Biochemist: The target is an ArnR1-like winged helix-turn-helix domain-containing protein from Nitrososphaera, possibly just one domain of it: MREMIKNRSRQQIISSILEEAEGKGGAKKTAIMYGAYLSVSQLNGYLDLLKENGMLEYTTETRCYHTTEKGANFRKVYDEVAQVLRPKEGRFR

The starting nanobody, numbered sequentially, is: QVQLVESGGGLVQAGGSLRLSCAASGSNVSDLAIGWYRQAPGKQRELVAAILTPLFIMYADSVKGRFTLSRDNAKNTVYLQMNSLKPEDTAVYYCNVLLSGGYWGQGTQVTVSS

Predicted structure:
């Protein structure tokens, strides 16, 4: 059983945002906010960071964010690396 | 397409230091998620250090505190500074794009004598 994480790392938060926006059709800002458990202030900062780094893009017509191929690759890489290099106290189910 | 070339290996006594270089071409190193791996004879290649983005550098427990990753964007190169070397660190060291599934270079031999 996984313990509720009170304070997530920045990398964990980024991975959650990219996951929310990776689905077919992308995700609206509010869906990302609730799906990634972020305040509006936190979310705006991460969206700017991820767009600046080419990991997320915004489609004006649909008003949705979409995880780019670069963003999807980062998420996959992070998941694999975190399993190998994760601190010992973490449990994985 | 990106090419990565390892260098800086050698023979060193236990307790010594080496700095390995991973020189990139065909892409900016700042855009790459790069890992250093090592493979001792008869063992599987293992990831020992990774730089995923400017935001994130991780190390295996076996090297944490002794190895340091850094990046020099001007030289398009990632460095692995290895201090307090132990005979157990003896291996061929490779750098690669993380999870590339692709080709490995020749690597650079690190040999730590007692």
């Amino acid at each position: 059983m996984r313990e509720m994480i009170k304070n997530r790392s920045r990398q964990q938060i980024i991975s959650s945002i990219l996951e929310e926006a990776e689905g077919k059709g992308g995700a609206k800002k509010t869906a990302i906010m609730y799906g990634a458990y972020l305040s509006v202030s936190q979310l705006n900062g991460y969206l700017d960071l991820l767009k600046e780094n080419g990991m997320l893009e915004y489609t004006t017509e649909t008003r949705c964010y979409h995880t780019t191929e670069k963003g999807a690759n980062f998420r996959k890489v992070y998941d694999e690396v975190a399993q190998v290099l994760r601190p010992k106290e973490g449990r994985f189910r | 397409q990106v090419q990565l070339v390892e260098s800086g290996g050698g023979l060193v006594q236990a307790g010594g230091s080496l700095r390995l270089s991973c020189a990139a071409s065909g892409s900016n190193v700042s855009d790459l998620a790069i890992g250093w791996y090592r493979q001792a004879p008869g063992k599987q290649r293992e990831l020992v250090a990774a730089i995923l983005t400017p935001l994130f550098i991780m190390y295996a427990d076996s090297v944490k505190g002794r190895f340091t990753l850094s990046r020099d964007n001007a030289k398009n190169t990632v460095y692995l500074q290895m201090n307090s070397l132990k005979p157990e660190d003896t291996a061929v060291y490779y750098c690669n794009v993380l999870l590339s599934g692709g080709y490995w270079g020749q690597g650079t031999q690190v040999t730590v004598s007692s």

Structural biologist: Every structure and change in binding here is computed, not measured.

Biochemist: What happens with histidine in place of Leu52 and valine in place of Phe56, in the binder's CDR2?

Structural biologist: Predicted binding is essentially unchanged. Neither this design nor the start docks reliably, so the start remains the working design.

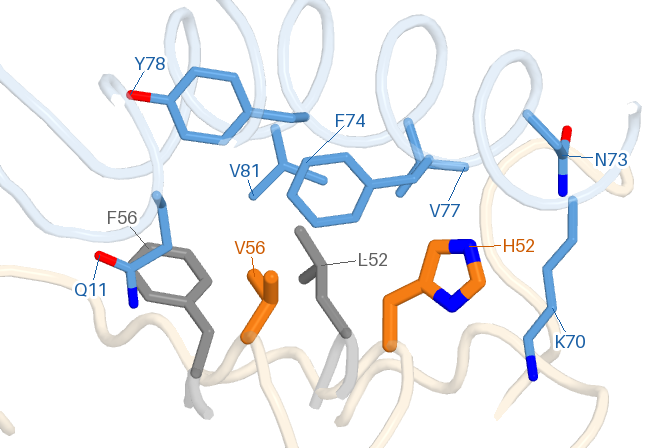
Histidine and valine in place of Leu52 and Phe56 near target Phe74 and Tyr78, with old side chains gray, new ones orange and target residues blue. Only one of the repeated predictions is pictured each time, with dashes for its possible hydrogen bonds; the discussion ignores those that don't recur across predictions.

Biochemist: And glutamate in place of Leu99, in CDR3?

Structural biologist: That is predicted to be neutral. Adding a negative charge leaves the placement uncertain, and it is not kept.

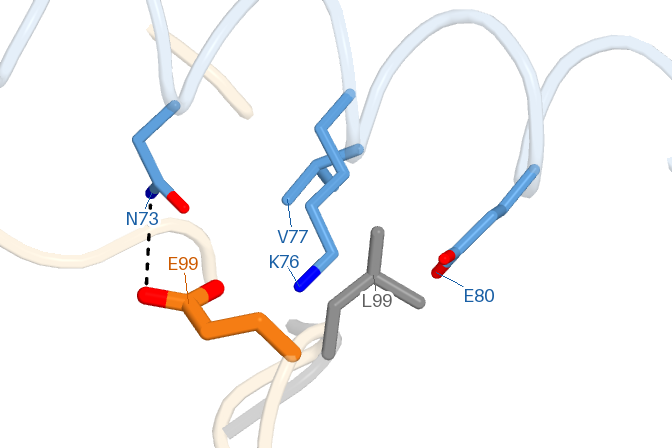
Glutamate in place of Leu99, with target Lys76, Val77 and Glu80.

Biochemist: Arginine in place of Ala33, in CDR1?

Structural biologist: The calculation has no real preference. The long, positive side chain yields no dependable binding mode, so alanine stays.

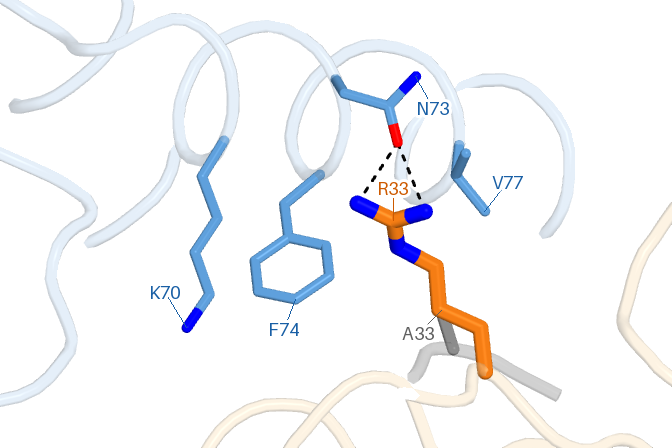
Arginine in place of Ala33, with target Asn73, Phe74 and Val77.

Biochemist: What about tyrosine in place of Phe56?

Structural biologist: Predicted binding is again about the same. The extra hydroxyl does not settle the docking, and it is dropped.

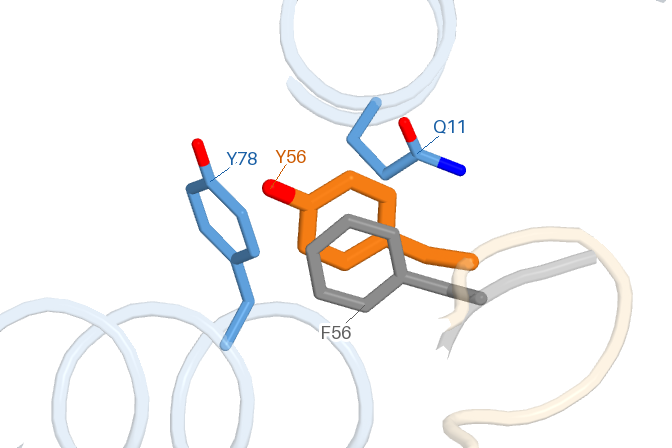
Tyrosine in place of Phe56, with target Gln11 and Tyr78.

Biochemist: Leucine in place of Phe56, with lysine in place of Leu99?

Structural biologist: The pair is predicted to be neutral and is set aside. Without a credible complex, such ties say little about what these positions prefer.

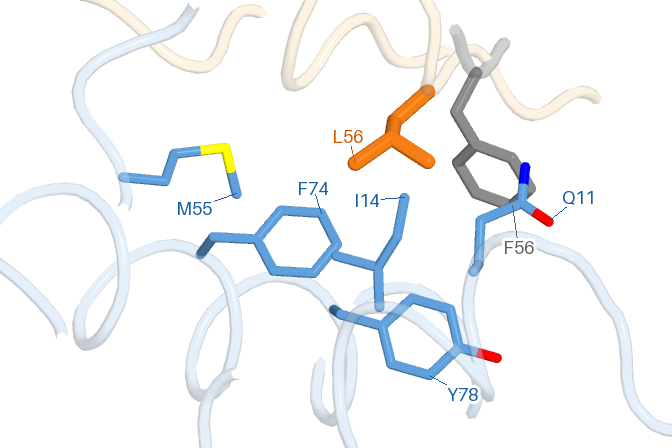
Leucine in place of Phe56, with target Gln11, Ile14 and Tyr78.

Biochemist: How about isoleucine in place of Leu52 and phenylalanine in place of Thr53, in CDR2?

Structural biologist: Predicted binding is improved, and this becomes the working design. A defined complex appears, with Ile52 against the target's helical residues Phe74, Val77 and Val81, and Phe53 against its Lys70 and Phe74. Covering that largely nonpolar patch plausibly anchors the loop, though this design cannot divide the credit between the mutations.

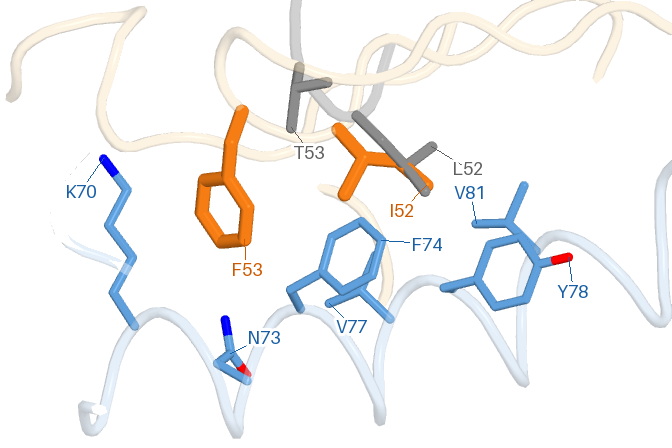
Isoleucine and phenylalanine in place of Leu52 and Thr53, with target Lys70, Phe74, Val77 and Val81.

Biochemist: Histidine in place of Leu98, in CDR3?

Structural biologist: It is disfavored by the calculation, so leucine stays. Leu98 rests on target Val77 and Val81, and with histidine the docking becomes uncertain again. A polar ring is probably a poor partner for valines.

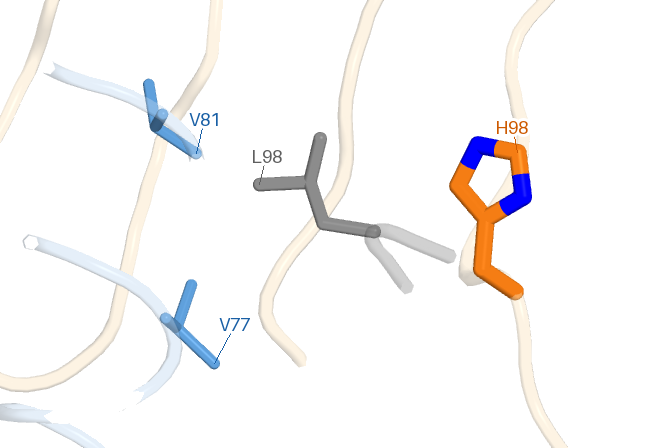
Histidine in place of Leu98, laid onto the earlier design's pose, with target Val77 and Val81.

Biochemist: Leucine in place of Pro54, in CDR2?

Structural biologist: That is predicted to be beneficial and is carried forward. Proline touches target Asn53, whereas leucine finds no consistent partner. The gains lie nearby: the backbone of binder Phe53 hydrogen-bonds to Asn53, and Ile52 and Phe56 reach target Tyr78, although binder Asp61 loses its salt bridge to target Arg86. Removing proline's constraint may let the loop settle differently.

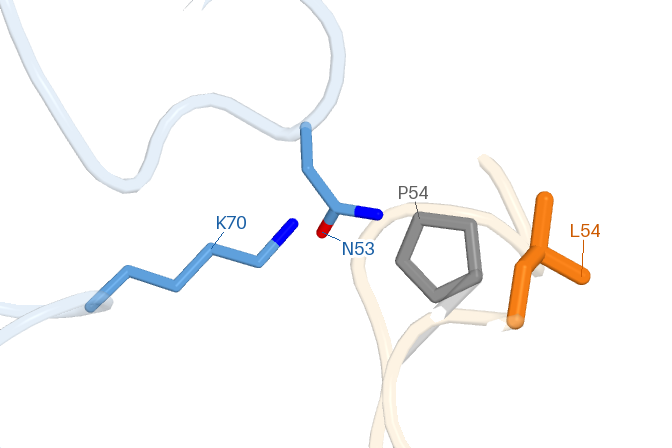
Leucine in place of Pro54, with target Asn53 and Lys70.

Biochemist: Threonine in place of Leu55 in CDR2, together with histidine in place of Leu98?

Structural biologist: Predicted binding is sharply reduced, and neither is kept. In the working design, Leu55 lies against target Leu49 and Met55, its backbone hydrogen-bonding to Arg10, while Leu98 covers the target's valines. The mutant has no reliable placement. The histidine is already disfavored alone, so threonine's share is unclear.

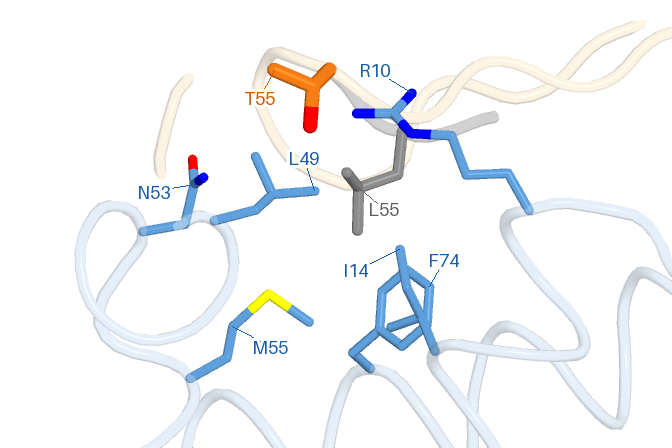
Threonine in place of Leu55, with target Arg10, Leu49 and Met55.

Biochemist: Valine in place of Asp31, in CDR1?

Structural biologist: It is predicted to be deleterious, so aspartate stays. Asp31 forms a salt bridge with target Lys70, while valine makes no lasting contact. The backbone hydrogen bonds from binder Phe53 and Leu55 also go, as does Ile52's contact with target Val77, suggesting that the charge pair helps steady this arrangement.

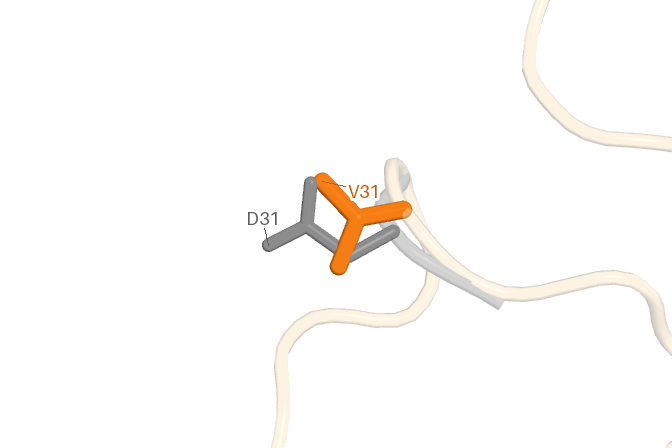
Valine in place of Asp31, with the old binder laid onto the new pose and no target residue near enough to draw.

Biochemist: Glutamine in place of Ala33?

Structural biologist: The calculation favors it, making this the working design. Alanine only grazes target Val77, but glutamine lies against it and hydrogen-bonds to Asn73, apparently suiting a spot where nonpolar and polar surfaces meet. Binder Leu54 now engages target Ile14, Leu49 and Asn53. Asp31's salt bridge, Phe53's backbone hydrogen bond and Ile52's contact with Val77 are lost, so none seems indispensable.

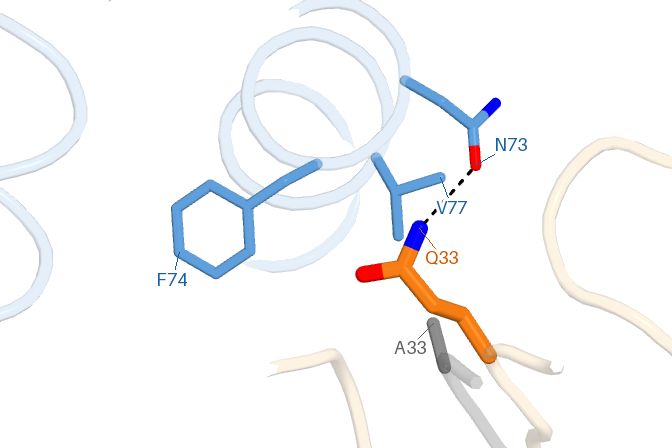
Glutamine in place of Ala33, with target Asn73, Phe74 and Val77.

Biochemist: Isoleucine in place of the binder's Phe53?

Structural biologist: Predicted binding is reduced, and phenylalanine is retained. The ring contacts target Lys70 and Phe74, whereas isoleucine keeps only Lys70, and Gln33 loses its hydrogen bond. Hydrophobicity alone seems insufficient, perhaps because reaching Phe74 takes a broad aromatic side chain.

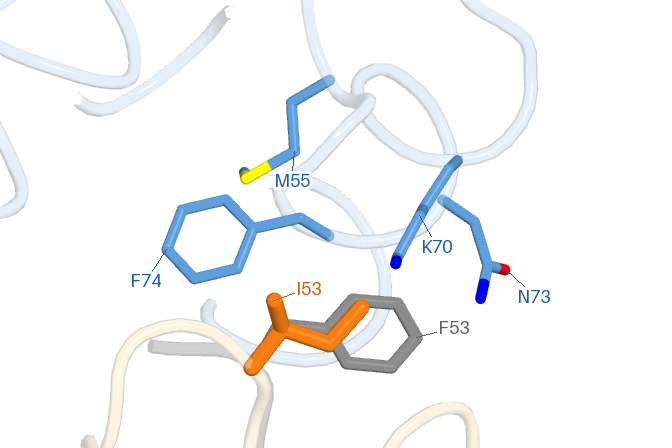
Isoleucine in place of Phe53, with target Lys70, Asn73 and Phe74.

Biochemist: Valine in place of Leu54?

Structural biologist: That is strongly disfavored by the calculation and is discarded. Leucine nestles among target Ile14, Leu49, Asn53 and Met55, while valine merely brushes Asn53, probably being too short for this mostly greasy site. Gln33's hydrogen bond and Leu99's contact with target Lys76 also disappear, and contacts regained by binder Ile52 and Leu55 do not compensate.

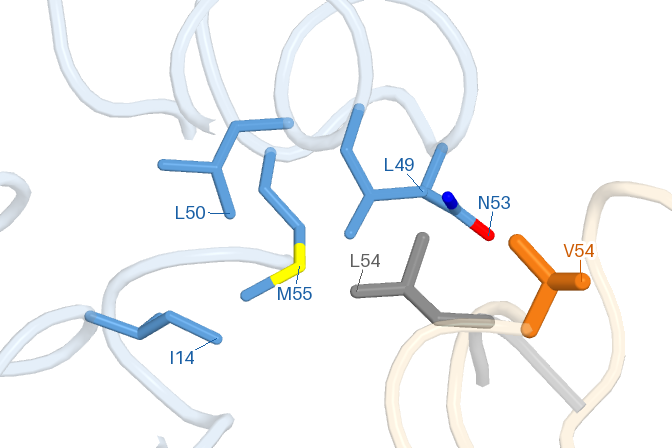
Valine in place of Leu54, with target Ile14, Leu49, Asn53 and Met55.

Biochemist: Leucine in place of Ile52, restoring the original residue?

Structural biologist: Predicted binding is improved, and the working design takes it. Leucine keeps isoleucine's contacts with target Phe74 and Tyr78 and adds Val77. Branching farther from the backbone may fit this helix face better. It also hints that Phe53 drives the earlier gain from the paired mutations.

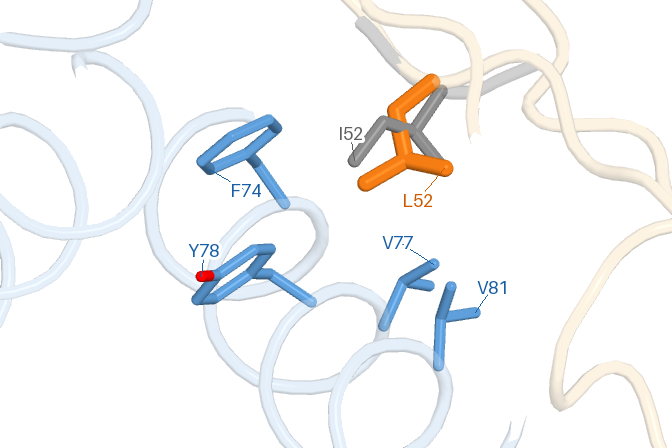
Leucine in place of Ile52, with target Phe74, Val77 and Tyr78.

Biochemist: Glycine in place of the binder's Leu55?

Structural biologist: It is predicted to be beneficial and is adopted. By now Leu55 has no persistent target contact, and glycine has none either. Binder Leu54 even loses target Ile14, and binder Met58 loses target Leu85, so the contacts do not explain the gain. Glycine might ease the loop's turn.

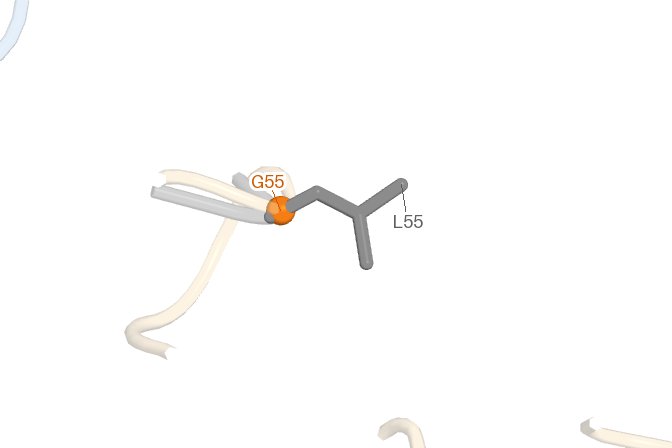
Glycine in place of Leu55, with no target residue near enough to draw.

Biochemist: Arginine in place of Phe56, with tyrosine in place of Leu99?

Structural biologist: Predicted binding is greatly reduced, so both are dropped. Phe56 contacts target Arg10, Gln11, Ile14 and Phe74, but arginine retains only Gln11, and its charge may sit badly near Arg10. Leu99 lies along target Lys76, Val77 and Glu80, whereas tyrosine shifts to Glu80 and Val81. Binder Ala50 loses Val81, while Leu52, Leu54 and Met58 pick up contacts. Either mutation, or both, could be responsible.

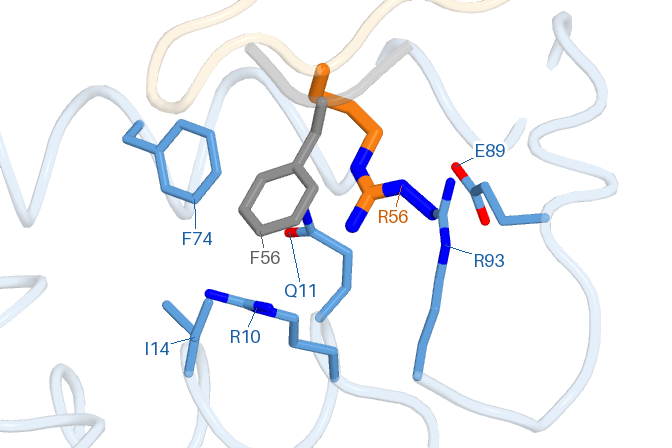
Arginine in place of Phe56, with target Arg10, Gln11, Ile14 and Phe74.

Biochemist: Which design comes out best overall?

Structural biologist: The one carrying Gln33, Phe53, Leu54 and Gly55, with a confidently modelled interface and far better predicted binding than the start: QVQLVESGGGLVQAGGSLRLSCAASGSNVSDLQIGWYRQAPGKQRELVAAILFLGFIMYADSVKGRFTLSRDNAKNTVYLQMNSLKPEDTAVYYCNVLLSGGYWGQGTQVTVSS

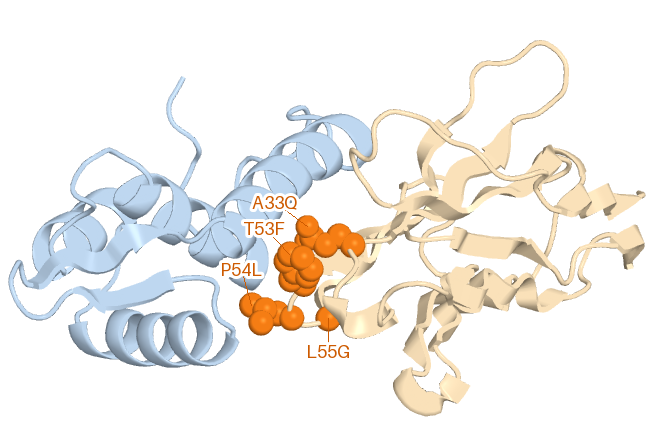
The whole final complex, with the target pale blue, the binder pale orange and side chains that differ from the start as orange spheres.

Biochemist: So what does this target want from a binder?

Structural biologist: The predictions favor nonpolar coverage of the target helix bearing Phe74, Val77, Tyr78 and Val81. In CDR2, that means leucine at 52 and an aromatic ring at 53. Leucine at 54 reaches target Leu49 and Met55, glycine suits 55, and Phe56 spans target Ile14 and Phe74. Binder Leu47, Ala50, Met58, Leu98 and Leu99 extend the coverage along the helix, while glutamine at 33 supplies a hydrogen bond to target Asn73.

The predictions disfavor smaller, beta-branched side chains at 53 and 54, histidine at 98, and arginine at 56 combined with tyrosine at 99. Valine at 31 is also disfavored, at least while aspartate there pairs with target Lys70.